Our starting design is a 71-residue minibinder with four helices: DDFDDDDFDDILDLFGSPKFVAKFEKAYEDAAENGGKEAIRKLAKTFFDFLKTLDPKKRRLAIAIAAEAPF

Its target is a deazaflavin-dependent oxidoreductase of the nitroreductase family, from Gordonia: MAGYPPRNDTPDTPVLLPAPIERIVLGLQPVLGPIARRTPALATITHRGRVTGETFRTPVRAFRGDGVLAVAMIHGTTDWVRNILAAGAADVRLSGTQCHIVNPRVVPVGGDADGLPDAARKALRRSAVFVADIG

Co-folded model of the target and the binder:
Amino acid sequence: MAGYPPRNDTPDTPVLLPAPIERIVLGLQPVLGPIARRTPALATITHRGRVTGETFRTPVRAFRGDGVLAVAMIHGTTDWVRNILAAGAADVRLSGTQCHIVNPRVVPVGGDADGLPDAARKALRRSAVFVADIG
Amino acid sequence: DDFDDDDFDDILDLFGSPKFVAKFEKAYEDAAENGGKEAIRKLAKTFFDFLKTLDPKKRRLAIAIAAEAPF
């Protein structure tokens, strides 16, 4: 009887927050989105829906390494992740600079952190990490 | 440093803590029961008042975790 949203939770890409908190986060998105976009430390990923082609802009906390971009997947395998994996590329605004990312992939929780920034390595203790090359 | 794994873990533990969950689950139930913009405003106020108690680095991380929408 639970009316929860579809789960993005997989064995390798877990959703880290309890279901009640995840629901609240969903309900607050109209308020949180604008605030996040005004936060200088946050990146914005532009991605397109796999079915509709509609453009979405998702605020994320991105870690920039040597030629790579990494994002902790706190909410599991979300649509923004799926969209970029399907497209093979996306555009990212990071620290006021536009960059293009390619070769998207997911490192599962506890997976290999070789070549990733320290923050992504640490995040892998509890979450999967989205990784892409900066083209 | 841009990130501290202690900050990341602290925010995840906070969001998952029984006290935090109970507080916001009750607010969510009230909002679902009454509906409308007042319920959402009250829920948002509770959330942002909580954020004001965090140091700026943890606050930005909490926002990023919450705003990285599950869609």

All structures and effects here come from computation, not from experiment. Target residues are always marked as such, and the rest belong to the binder.

The acidic first helix forms salt bridges with target Arg125 and Arg126. The middle helices lay Phe20, Val21, Phe24, Leu43, Phe47 and Phe48 along a largely hydrophobic stretch, from target Pro18 to Ile35. The fourth helix meets target Gln29, Arg61 and Ile74, and the tail reaches target Leu26 and His75. Each round mutates the best design so far, the incumbent.

Round 1. True or false: compared with the starting design, Phe8 to Leu changes predicted binding very little.

Result: True. In the first helix, Phe8 rests against target Ile74, which the smaller leucine only grazes. That ring contact seems dispensable, but with nothing gained, the starting design stays.

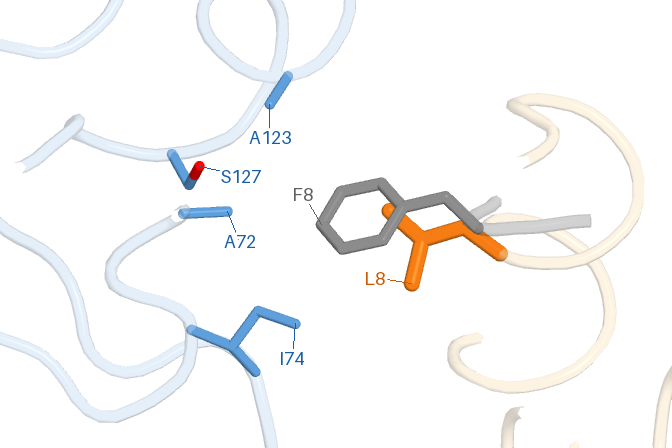
Phe8 to Leu near target Ile74 and Ala123, with the old side chain gray, the new one orange and target residues blue. Here and below, any dashes link polar atoms that lie close in one sampled model; only those that persist from model to model count as bonds in the text.

Round 2. True or false: relative to the incumbent, Phe20 to Thr is expected to favor binding.

Result: True, and Thr20 is kept. This second-helix position gives up most of its contact with target Ile21, and neighboring Val21 stops packing there too. Those losses do not explain the improvement.

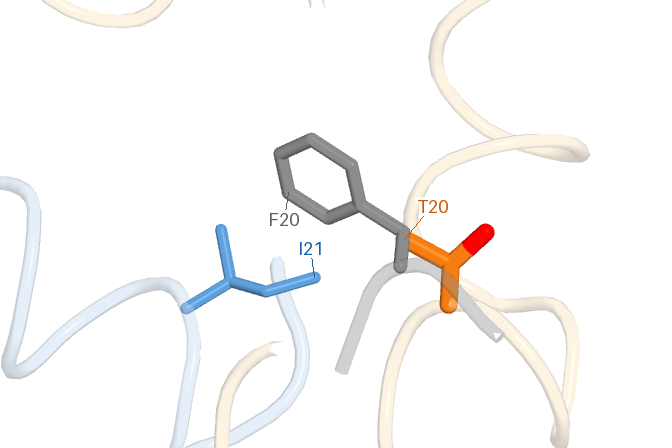
Phe20 to Thr beside target Ile21.

Round 3. Is Glu25 to Thr, together with Ala66 to Tyr, harmful or helpful?

Result: Harmful, the prediction says, so both are dropped. Thr25 loosens the contact with target Pro20. In the fourth helix, Tyr66 keeps alanine's contacts and adds target Ile21, while Phe15 loses target Leu17 and Ile21. The large ring may displace Phe15, though neither mutation is tested alone.

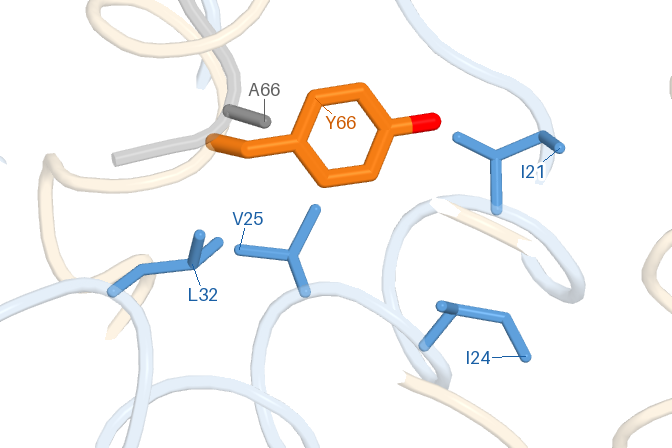
Ala66 to Tyr among target Ile21, Ile24, Val25 and Leu32.

Round 4. Does the Phe71 to Gln variant gain or lose affinity compared with the incumbent?

Result: It gains predicted affinity and takes over. The terminal residue trades packing against target Leu26 for a backbone-to-backbone hydrogen bond with target Trp80, and Ala69 settles against target His75. Since that bond uses no side chain, glutamine may help by letting the tail lie differently.

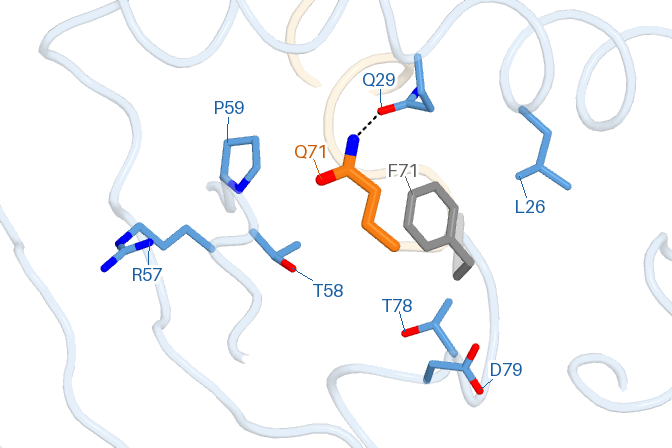
Phe71 to Gln, with target Leu26, Gln29, Thr78 and Asp79 nearby.

Round 5. Is Phe8 to Arg with Ala69 to Pro predicted to improve on the incumbent?

Result: Yes, an improvement, and both carry forward. Pro69 leaves target His75 for target Gln29, Thr58 and Pro59, while Glu68 gains hydrogen bonds to target His75 and Trp80. Arg8 retains target Ile74 and adds target Ala123, but brings a positive charge close to target Arg61. A stiffer, better-seated tail might outweigh that repulsion, though the credit cannot be divided.

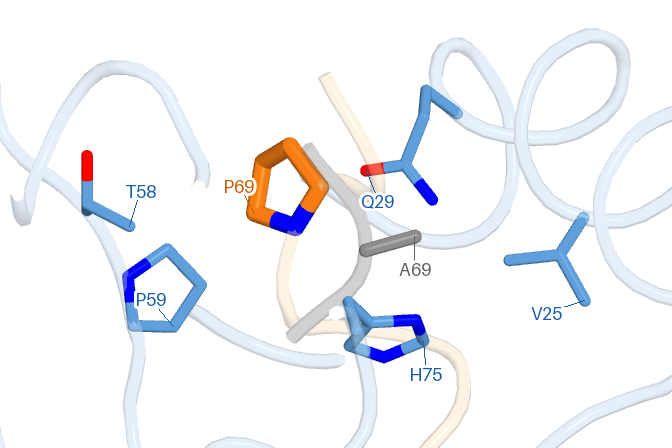
Ala69 to Pro near target Gln29, Thr58, Pro59 and His75.

Round 6. How does Phe24 to Asp affect this binder?

Result: It probably underperforms the incumbent by a wide margin, and Phe24 stays. From the second helix, the ring covers target Ile21 and Ile24, whereas aspartate makes no lasting contact. A short, charged side chain is presumably a poor partner for this greasy surface.

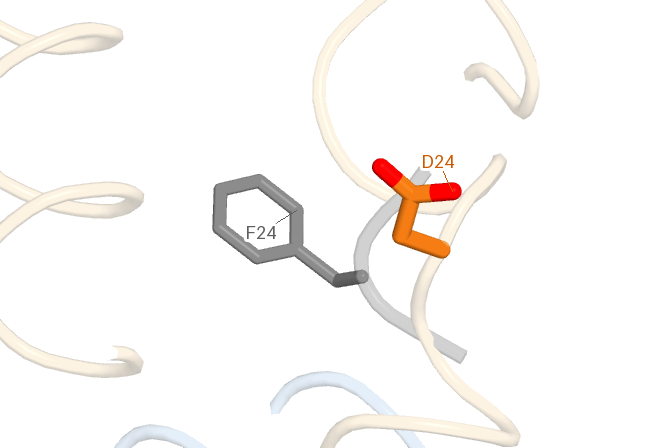
Phe24 to Asp, with the old binder laid onto the new pose and no target residue close enough to draw.

Round 7. True or false: Glu25 to Asp, Ile63 to Phe and Ala66 to Asp together change predicted binding very little.

Result: True, so none is adopted. In the fourth helix, Phe63 packs against target Ile35 and Ala36, where isoleucine only brushes the former. Asp66 preserves the contacts with target Val25 and Gln29. However, Asp25 eases off target Pro20, and Glu68 loses its backbone bond to target His75. Gains and losses may cancel.

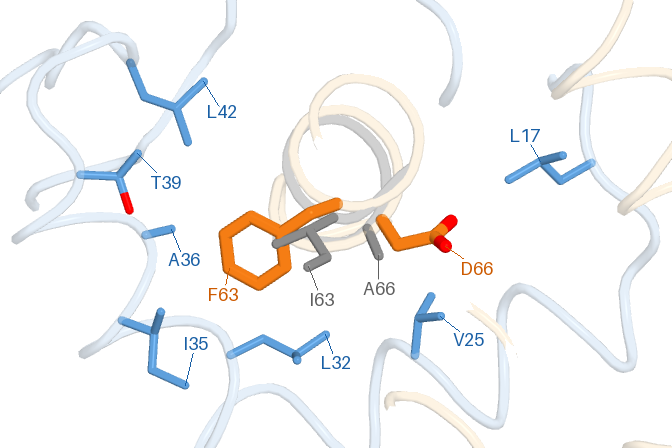
Ala66 to Asp and Ile63 to Phe, with target Val25, Leu32, Ile35 and Ala36.

Round 8. True or false: relative to the incumbent, Phe3 to Leu is expected to favor binding.

Result: False; predicted binding is about the same, and Phe3 remains. Either side chain reaches from the opening loop to target Arg61, suggesting that this contact needs no aromatic ring.

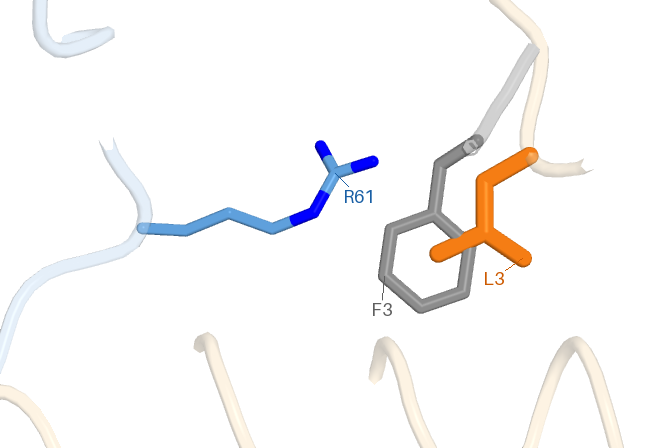
Phe3 to Leu beside target Arg61.

Round 9. Is Leu12 to Ala, combined with Val21 to Ala, harmful or helpful?

Result: Very harmful, by prediction, and both are rejected. Leu12 sits against target Leu16 and Arg126, and Val21 against target Pro18 and Pro20. The alanines scarcely reach these partners, and Asp9 loses its salt bridge with target Arg126. Hydrophobic bulk seems necessary at one or both positions.

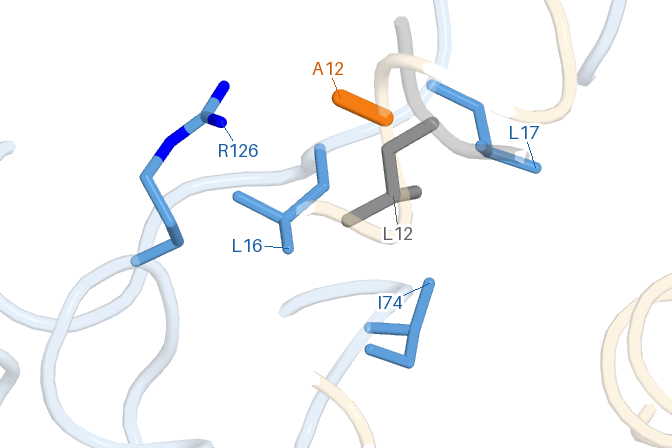
Leu12 to Ala among target Leu16, Leu17, Ile74 and Arg126.

Round 10. Does the variant with Tyr28 to Ile and Glu68 to Leu gain or lose affinity?

Result: It loses a great deal of predicted affinity and is discarded. Ile28 keeps target Ile24 but exchanges target Arg23 for Gly27. Leu68 finds new packing, including target Leu42 and Ile74, but cannot make glutamate's hydrogen bond to target Trp80. The whole binder shifts, and Phe3 and Asp5 lose contacts, so the local gains may come at the expense of overall fit.

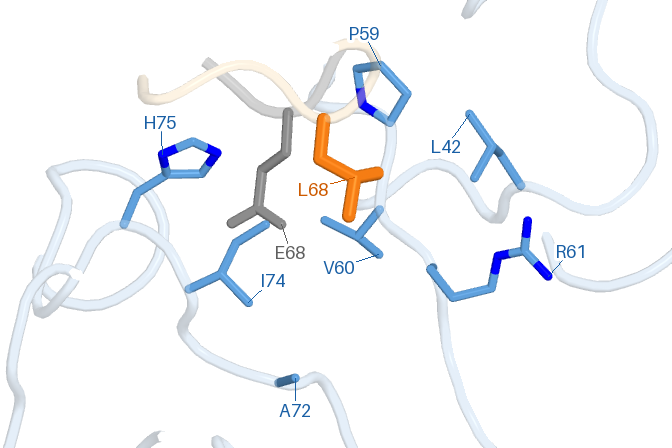
Glu68 to Leu amid target Leu42, Val60, Arg61, Ile74 and His75.

Round 11. Is Tyr28 to Gln predicted to be an improvement on the incumbent?

Result: No, roughly equal, and tyrosine stays. Its packing from the second helix against target Arg23 and Ile24 dwindles to a light touch with glutamine. This tolerance hints that Leu68 is the larger problem in the previous round, although isoleucine need not behave like glutamine.

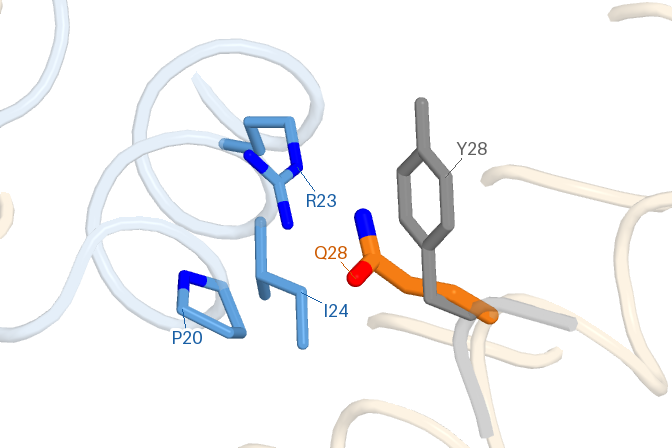
Tyr28 to Gln near target Pro20, Arg23 and Ile24.

Round 12. How do Asp5 to Pro and Arg8 to Glu affect this binder?

Result: The variant probably outperforms the incumbent, and replaces it. Glu8 gives up arginine's packing but turns a like-charge encounter with target Arg61 into a salt bridge. Pro5, early in the first helix, keeps target Lys122 and adds target Ala119. The charge reversal is an attractive explanation, but proline may also contribute.

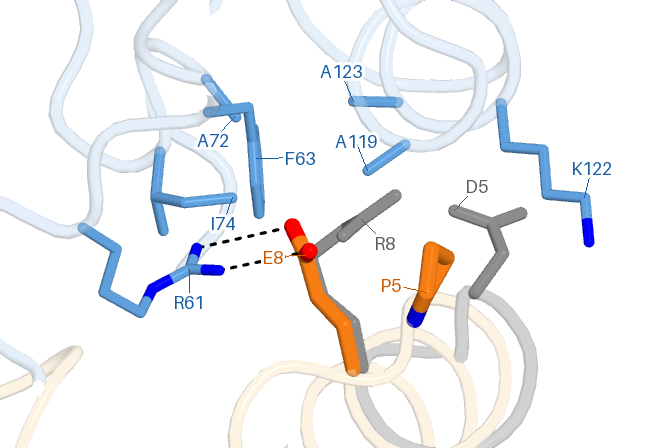
Arg8 to Glu and Asp5 to Pro, with target Arg61, Ile74, Ala119 and Lys122.

Round 13. True or false: compared with the incumbent, Glu68 to Gln changes binding very little.

Result: False; predicted binding deteriorates, so Glu68 is retained. Glutamine still lies against target Val60 and His75, but leaves target Trp80 and hydrogen bonds to the backbone of target Arg61 and Ala72. The side chains are similar in size, which points to a preference for the carboxylate and its bond to target Trp80.

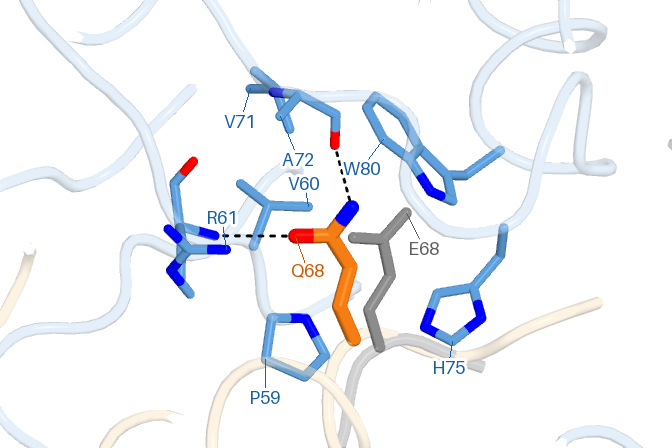
Glu68 to Gln among target Val60, Arg61, Ala72, His75 and Trp80.

Round 14. True or false: relative to the incumbent, Gly16 to Arg is expected to favor binding.

Result: False; computed binding is essentially unaffected, and the incumbent stands. Glycine, in the first helix, only skims target Pro18. Arginine packs there and hydrogen bonds to the backbone of target Leu16, but its charge approaches target Arg126, perhaps offsetting the benefit.

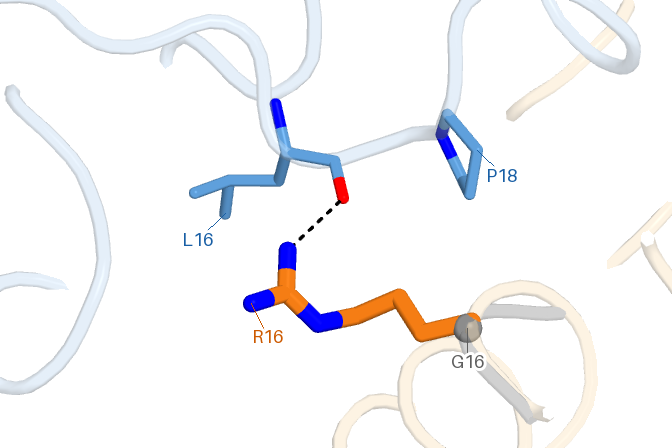
Gly16 to Arg beside target Leu16 and Pro18.

Round 15. Is Leu61 to Val harmful or helpful?

Result: Harmful, as modelled, so leucine stays. The binder's Leu61 leans on target Arg61, while the shorter valine holds no stable contact. Phe3 also loses its packing, and new salt bridges from Asp4 and Asp6 do not rescue the design. Leucine's reach seems to help seat this region.

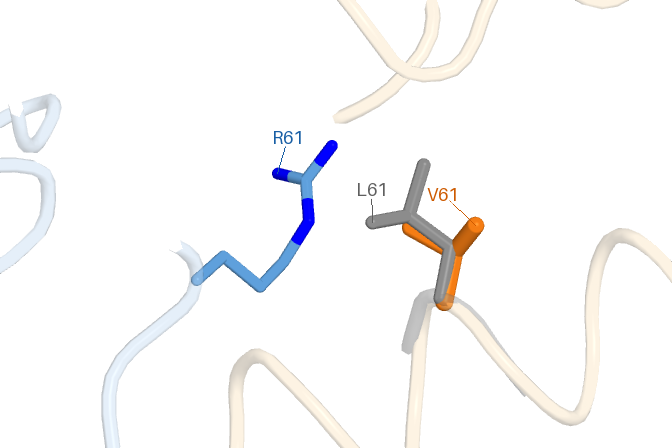
Binder Leu61 to Val beside target Arg61.

Round 16. With Phe47 to Val, Ala66 to Leu and Pro70 to Tyr, does the binder gain or lose affinity?

Result: It loses predicted affinity heavily, and all three are dropped. Val47 still meets target Leu28, but Leu66 loses target Leu32 and the backbone bond to target Gln29. Tyr70 keeps proline's packing and bonds to target Glu22, yet forfeits the backbone bond to target Asn8. Disturbed backbone anchoring is a plausible cause, with no single mutation clearly to blame.

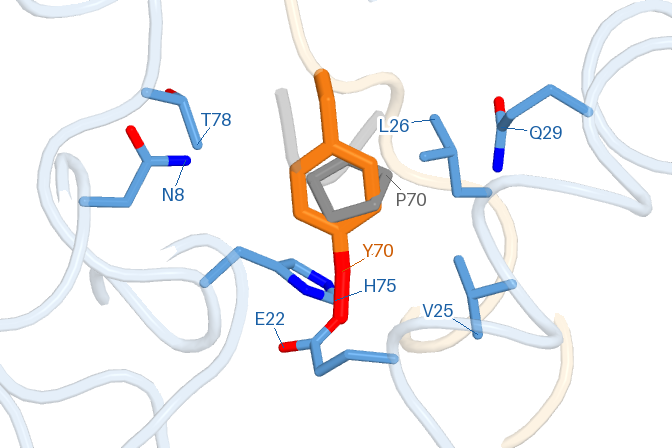
Pro70 to Tyr among target Asn8, Glu22, Leu26, His75 and Thr78.

Round 17. Is Glu68 to Thr with Pro70 to Leu predicted to improve on the incumbent?

Result: No, a step backward, and neither is kept. Thr68 holds target Val60 but loses target His75 and Trp80. Leu70 retains neither proline's packing nor its bond to target Asn8. The tail may be missing glutamate's reach and charge, proline's rigidity, or both.

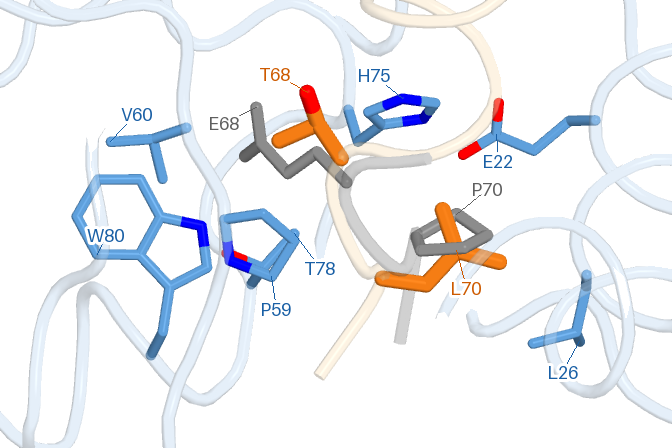
Glu68 to Thr and Pro70 to Leu, with target Leu26, Val60, His75 and Trp80.

Round 18. How do Asp9 to Pro, Gly16 to Arg and Thr46 to Phe affect this binder?

Result: The variant probably outperforms the incumbent, and all three are adopted. Pro9 surrenders the salt bridges to target Arg125 and Arg126. Arg16 again engages target Leu16 and Pro18, now without crowding target Arg126. In the third helix, Phe46 just grazes target Ile24, where threonine has no regular partner. Elsewhere, Asp6 gains a salt bridge to target Lys122. Since Arg16 alone makes little difference, the gain seems to require at least one of its companions.

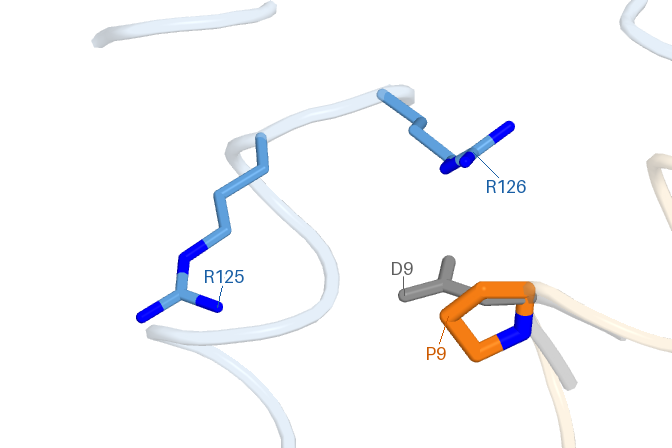
Asp9 to Pro near target Arg125 and Arg126.

That variant is the best overall, with a confidently modelled interface, and is predicted to be far better than the start. It carries Pro5, Glu8, Pro9, Arg16, Thr20, Phe46, Pro69 and Gln71.

Its sequence is: DDFDPDDEPDILDLFRSPKTVAKFEKAYEDAAENGGKEAIRKLAKFFFDFLKTLDPKKRRLAIAIAAEPPQ

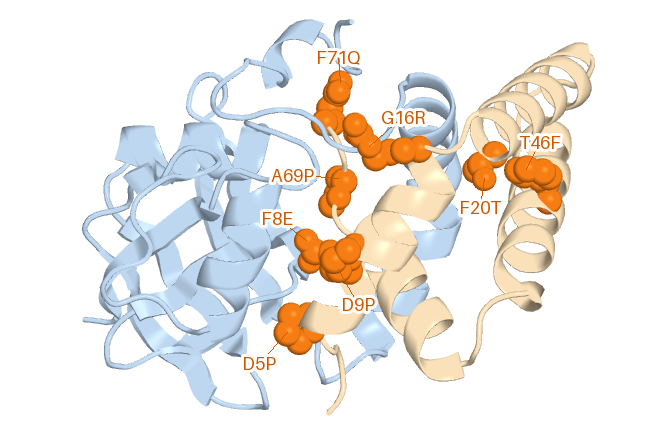
The whole final complex, with the target pale blue, the binder pale orange and side chains that differ from the start as orange spheres.

So what does this target want? The predictions favor hydrophobic cover from target Leu16 to Ile35. The clearest case is Phe24, over target Ile21 and Ile24, with Leu12 and Val21 supported as a pair. They also favor leucine's reach at binder position 61 and, less certainly, an acid at position 8, both facing target Arg61.

In the tail, they favor Glu68 against target His75 and Trp80, and glutamine over phenylalanine at position 71. Ala66 and Pro70 supply backbone hydrogen bonds and Pro69 adds packing, although these three are tested only alongside other mutations. Aromatic rings appear optional at positions 3, 8 and 28, and threonine does better than phenylalanine at 20.

The predictions argue against putting aspartate at 24, trimming 12 and 21 together, shortening 61 or replacing the carboxylate at 68. They also suggest caution with bulky side chains at 66 and 70, even where these bring new contacts.